User: A histidine sits on a strand of a bacterial DUF4926 domain-containing protein, among hydrophobic residues and glutamates. How does a helical minibinder fit against that surface?

The target is: MNTINELDAVALTCDQPEHGLVRGDVGTAVLVHGNGEAFEVEFVGYDGHTVALLTLERSQVRSLHTHDIPHARELQAAS

The starting binder is: SPPSKKETMAAVKAQNKIAAAILKEFKAFLKTTNDIDEAMDFFDKLADEKYAEARKKFPGFEETIEELKKIMRRLYKRVAEQAKEARAAQ

The two are predicted to dock like this:
Amino acid sequence: MNTINELDAVALTCDQPEHGLVRGDVGTAVLVHGNGEAFEVEFVGYDGHTVALLTLERSQVRSLHTHDIPHARELQAAS
Amino acid sequence: SPPSKKETMAAVKAQNKIAAAILKEFKAFLKTTNDIDEAMDFFDKLADEKYAEARKKFPGFEETIEELKKIMRRLYKRVAEQAKEARAAQ
């Protein structure tokens, strides 16, 4: 079990189409709700602009793994 | 005593709705001004208004609500600055 702490990087486990985000997109857990039941997660672009601030349940995020490969994805228009 | 998981998830669901409403109204207000101080005064009043009921319904979450307001304020100031920069670039 991986505990997600404040300021940890996390990845989406599901798409967030209202925000143009997809599974695997990485954000920062800026606030932990309760005992890790949910998080406020900030997604920013490389230029430092905020893309979204989402309230996500534990199942909607995962910790990064040492075997993850960094990837650059260009943000698409929200559907 | 600390909130239960059920109480926490109820508060999280409420936060989701509140955050969506704040973002929607804040972005609408940003269309009317490039004054960052004015935008942030509006945000402060809006957040206080939107969290009023949640403070009563979820009394164990007052500290969390204040922390959320601080986080949102910092990030939405950045959103206001971005909107101003975008208009200046037109």
């Amino acid at each position: 079990m991986n505990t997600i702490n404040e300021l940890d990087a996390v990845a989406l486990t599901c798409d967030q189409p209202e925000h143009g985000l997809v599974r695997g997109d990485v954000g920062t857990a800026v606030l932990v709700h309760g005992n890790g039941e949910a998080f406020e997660v900030e997604f920013v672009g490389y230029d430092g602009h905020t893309v979204a601030l989402l309230t996500l349940e534990r199942s909607q995020v995962r910790s990064l793994h040492t075997h993850d490969i960094p990837h650059a994805r260009e943000l698409q228009a929200a559907s | 005593s600390p909130p239960s998981k059920k109480e926490t998830m109820a508060a999280v669901k409420a936060q989701n709705k509140i955050a969506a409403a704040i973002l929607k109204e804040f972005k609408a207000f940003l269309k009317t001004t490039n004054d960052i101080d004015e935008a942030m005064d509006f945000f402060d009043k809006l957040a206080d208004e939107k969290y009023a009921e949640a403070r009563k319904k979820f009394p164990g979450f007052e500290e969390t609500i204040e922390e959320l307001k601080k986080i949102m304020r910092r990030l939405y100031k950045r959103v206001a600055e971005q909107a101003k920069e975008a208009r200046a670039a037109q």

Reply: The binder meets those strands with helices 1 and 3. Every structure and outcome here is computed, and none is measured. Each variant is compared with the parent sequence, meaning the best design so far.

User: In binder helix 3, Q82 rests against H49 in a target loop. What does Q82P do?

Reply: Predicted binding is far weaker, and the binder can no longer be placed reliably. Proline lacks the backbone NH that a helix uses for hydrogen bonding, so it probably distorts this stretch of helix 3.

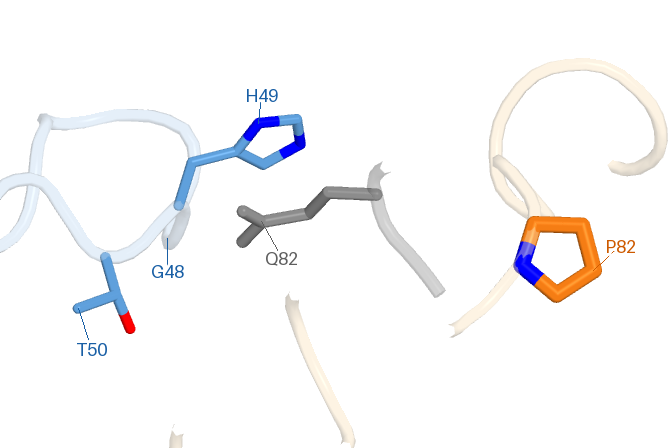
Q82P is laid onto the parent's pose, with the old side chain gray, the new one orange, and target G48, H49 and T50 blue. In every panel, a dashed line is a polar contact in that particular model; the discussion ignores those that don't recur across predictions.

User: L68, on the same helix, touches target L31, H33 and E40. How does L68Q fare?

Reply: The calculation strongly disfavors it and finds no dependable binding arrangement. Leucine seems to fill a sheltered space in the interface, where a polar amide would give up water without finding good partners.

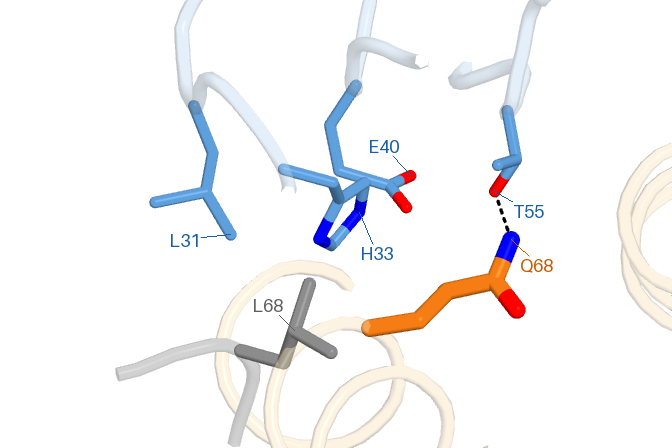
L68Q is shown with target L31, H33, E40 and T55.

User: Over in helix 1, binder T8 leans on target H33. What about T8S?

Reply: Predicted affinity decreases sharply, and the docking becomes uncertain. Serine keeps the hydroxyl but lacks threonine's methyl group, which suggests that this small piece of nonpolar surface matters beside the histidine ring.

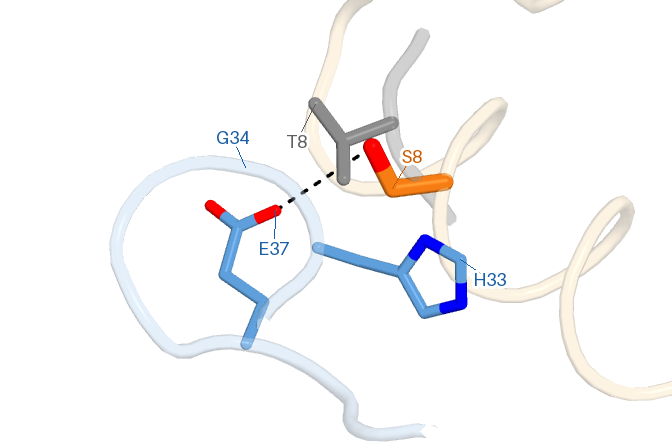
T8S appears beside target H33, G34 and E37.

User: E85 in binder helix 3 has no consistent contact with the target. What happens with E85M?

Reply: Predicted binding is about the same, so the substitution is not kept. Methionine also fails to engage the target, which may explain the indifference. Binder L68 loses its contact with target H33, at no evident cost.

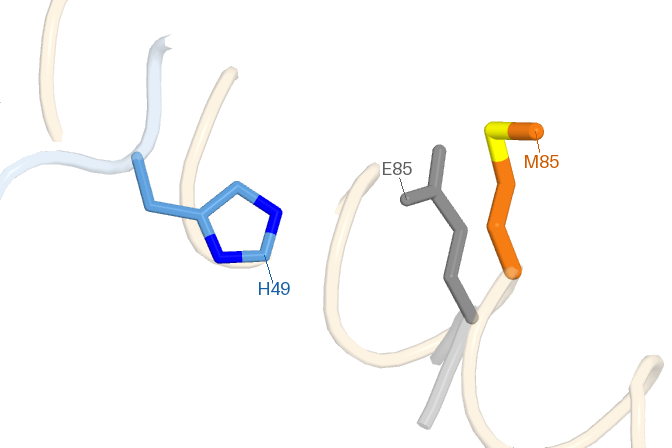
E85M is drawn with target H49.

User: Binder K5, early in helix 1, lies against target E37. And K5R?

Reply: The calculation has no real preference, and K5 stays. Arginine keeps the positive charge and the contact with E37, so it probably does the same job. Elsewhere, binder R74 gains a salt bridge to target E42, while binder L68 parts from target H33.

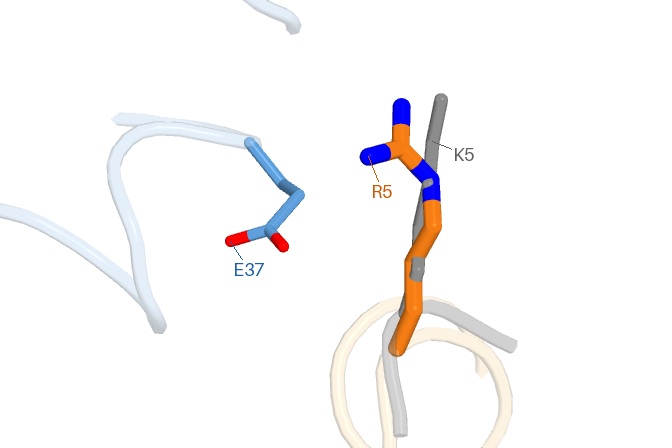
K5R is shown next to target E37.

User: M9 in binder helix 1 reaches target E37 and E57. How does M9N come out?

Reply: The modelled interface deteriorates badly, leaving no trustworthy placement. Methionine can lie along the carbon portions of the glutamate side chains, and asparagine is likely too short and polar to do so.

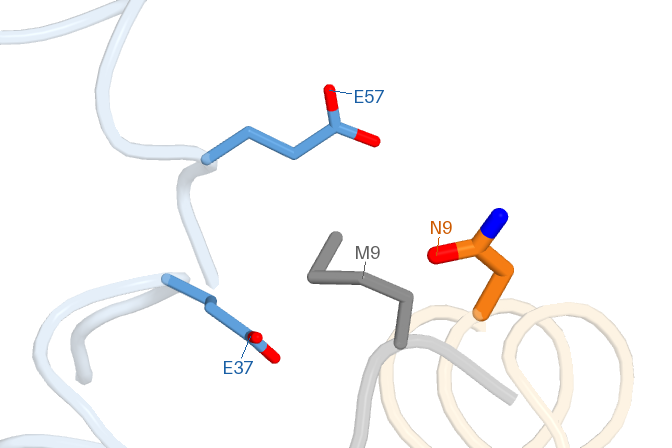
M9N appears with target E37 and E57.

User: Binder E67, in helix 3, contacts target L31. What follows from E67Q?

Reply: Predicted affinity is essentially unchanged, and the parent sequence keeps E67. Glutamine only grazes L31. Since it has much the same shape as glutamate, the negative charge itself appears dispensable here.

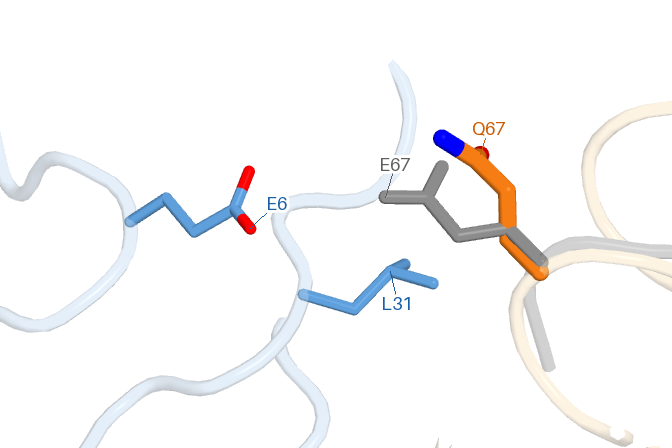
E67Q is drawn alongside target E6 and L31.

User: Suppose that glutamate beside target L31 becomes valine instead, E67V?

Reply: Predicted binding is weaker, with no well-defined complex. A neighboring leucine does not necessarily call for a hydrophobic partner. This position may be partly exposed to water, and valine's branching near the backbone also suits helices poorly.

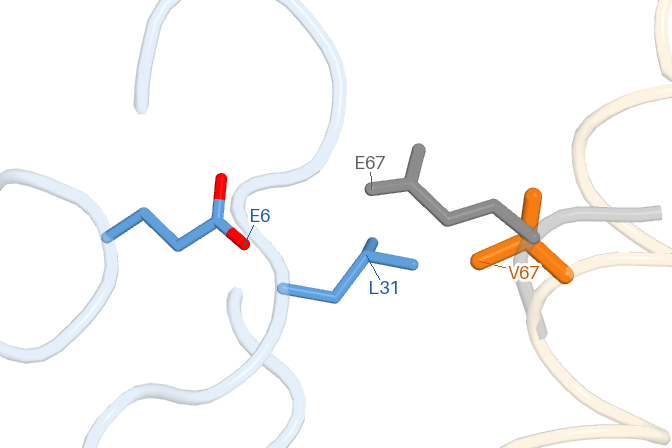
E67V is shown with target E6 and L31.

User: Q15 in binder helix 1 just brushes target E40 and T55. What does Q15Y give?

Reply: It gives a large decrease in predicted affinity, and no reliable docking. Light contact need not mean spare room, and the long, rigid tyrosine may crowd the target's strands.

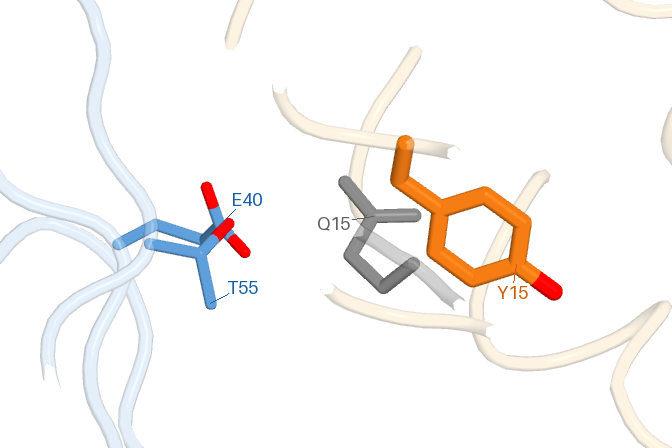
Q15Y appears near target E40 and T55.

User: Back at binder L68, against target L31, H33 and E40, what is the effect of L68Y?

Reply: It is heavily disfavored by the calculation, and the binder finds no settled position. Tyrosine is probably too bulky for the space. Together with the glutamine result, this suggests that both leucine's size and its nonpolar character matter.

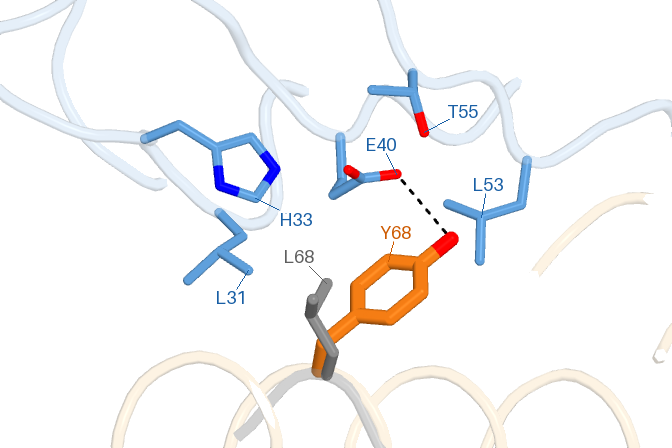
L68Y is drawn among target L31, H33, E40, L53 and T55.

User: What about M9V, at the binder methionine that spans target E37 and E57?

Reply: Predicted binding is much weaker, and the arrangement of the complex is uncertain. Valine is nonpolar, so hydrophobicity alone seems insufficient. Like asparagine, it lacks methionine's flexible reach.

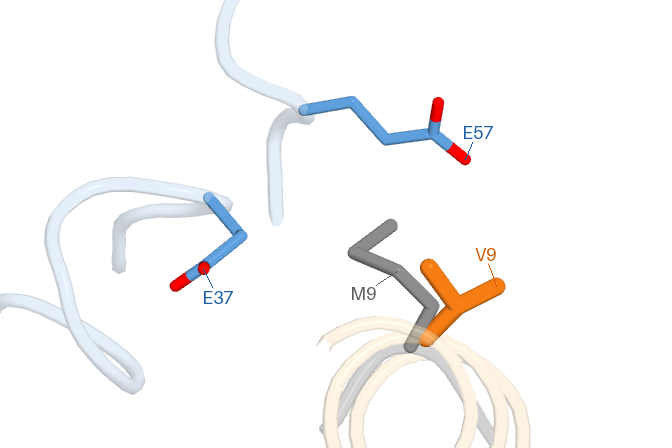
M9V is laid onto the parent's pose beside target E37 and E57.

User: And E67F, which replaces the binder glutamate touching target L31 with an aromatic residue?

Reply: This variant is disfavored by the calculation, and its position on the target is unresolved. With glutamine tolerated and both hydrophobic replacements losing ground, the likely preference is for a flexible, polar side chain.

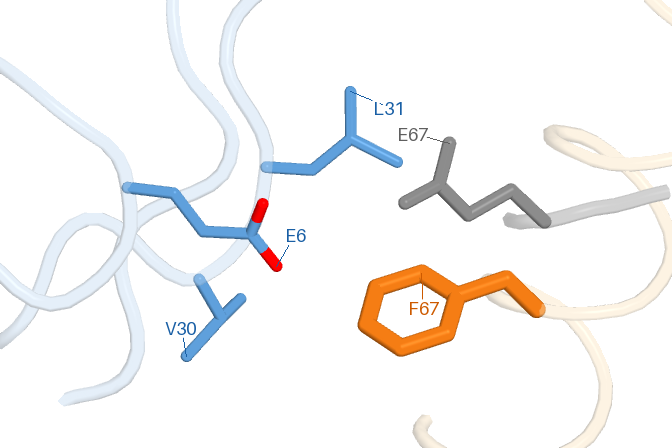
E67F appears near target E6, V30 and L31.

User: How does Q15H behave, where the binder's glutamine skims target E40 and T55?

Reply: Predicted affinity holds about level, so Q15 remains. Histidine fits against both target residues and hydrogen bonds to each, but binder N16 loses its hydrogen bond to the backbone of target T55. The gains and the loss may cancel.

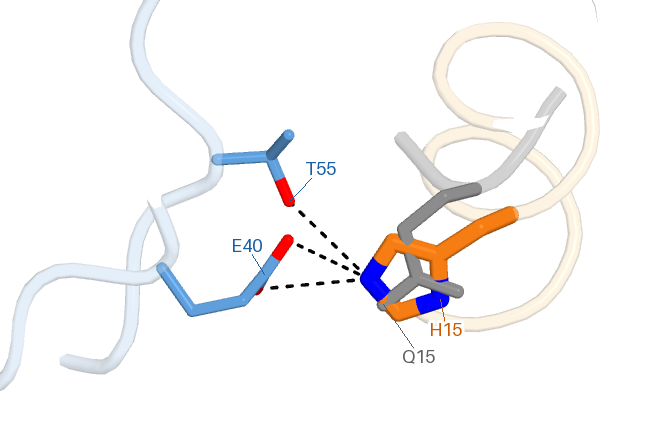
Q15H is shown with target E40 and T55.

User: A11 in binder helix 1 makes no lasting contact with the target. What does A11F do?

Reply: The modelled interface improves greatly, and this variant becomes the parent sequence. Phenylalanine reaches target H33, which binder T8, V12 and L68 also touch. The ring probably covers histidine surface that alanine is too small to reach, extending an existing patch of packing.

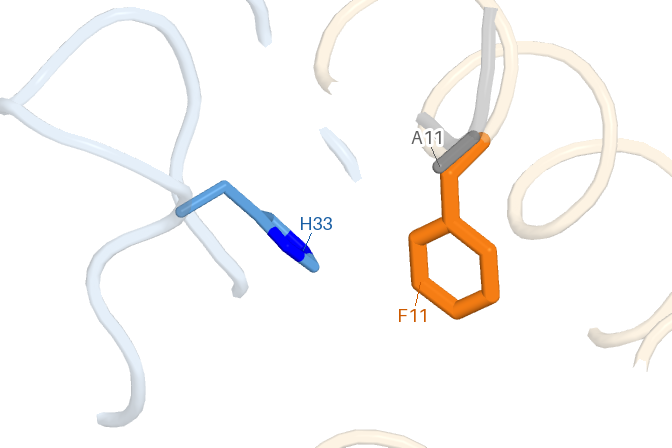
A11F is drawn with target H33.

User: With F11 in place, binder T8 still rests on target H33. How does T8Q compare?

Reply: Predicted affinity decreases, so T8 stays. Glutamine keeps the contact with H33 and adds target G34, so the contacts alone do not explain the decline. Considering serine as well, threonine's compact, branched shape may simply fit better.

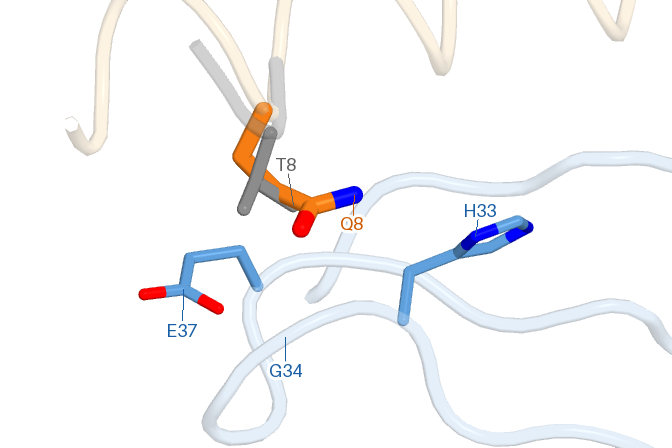
T8Q appears alongside target H33, G34 and E37.

User: In this parent sequence, binder Q15 lies against target T55. What comes of Q15R?

Reply: Predicted binding is far weaker. Arginine contacts target E40, forms a salt bridge with it and hydrogen bonds to T55, none of which accounts for the loss. Possibly, as with tyrosine, a large side chain is hard to accommodate here, and stripping water from the charges may cost more than pairing them returns.

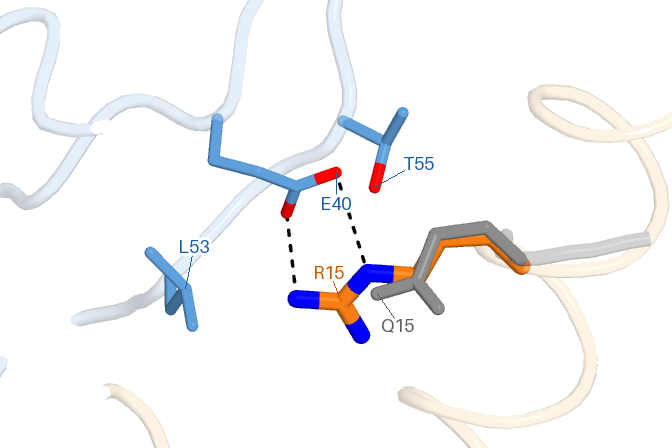
Q15R is shown beside target E40, L53 and T55.

User: L75 in binder helix 3 touches target E42 and L53. What happens with L75H?

Reply: Predicted affinity increases greatly, and H75 joins F11 in the parent sequence. Histidine hydrogen bonds to T50 in a target loop and nestles against target T50, A52 and L53. Nearby, binder M72 now meets L53, binder R78 rests on T50, and binder Q82 hydrogen bonds to the T50 backbone. A ring that can both pack and hydrogen bond likely suits this border between strand and loop, seating helix 3 more closely.

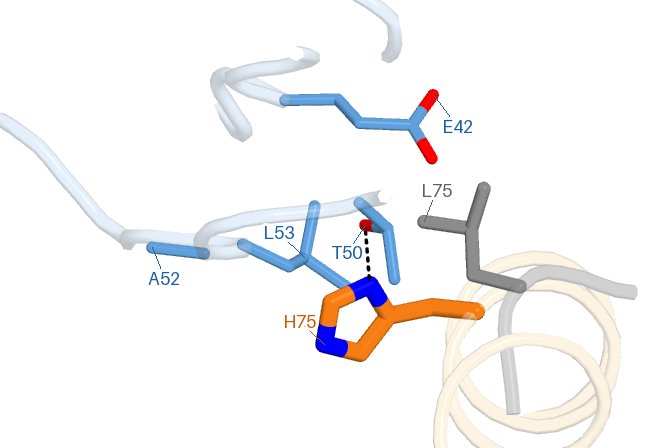
L75H is drawn with target E42, T50, A52 and L53.

User: Which design comes out best overall?

Reply: The one carrying A11F and L75H has far stronger predicted binding than the start, and its interface is modelled with confidence.

Its sequence is: SPPSKKETMAFVKAQNKIAAAILKEFKAFLKTTNDIDEAMDFFDKLADEKYAEARKKFPGFEETIEELKKIMRRHYKRVAEQAKEARAAQ

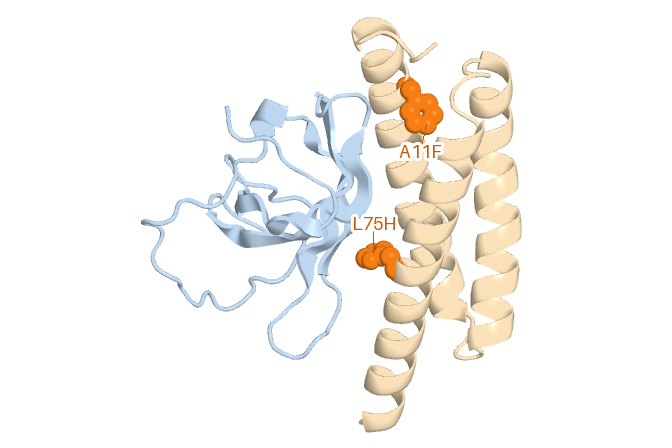
The whole final complex shows the target in pale blue and the binder in pale orange, with the A11F and L75H side chains as orange spheres.

User: What does this target want from a binder?

Reply: The predictions favor close packing around target H33, supplied by binder T8, an aromatic ring at position 11, V12 and L68. They also favor a long, flexible methionine at binder position 9, across target E37 and E57. Along helix 3, the preferred design sets nonpolar I71 and M72 against the target's V30, L31 and L53 patch, histidine at position 75 against target T50, and R78 against target E42, though substitutions do not test V12, I71, M72 or R78.

Moderately sized polar residues suit binder positions 15 and 67, and either lysine or arginine serves at position 5. The predictions disfavor proline at 82, shorter side chains at 9, serine or glutamine at 8, a polar or bulkier residue at 68, hydrophobic residues at 67, and large ones at 15, even when they offer a salt bridge.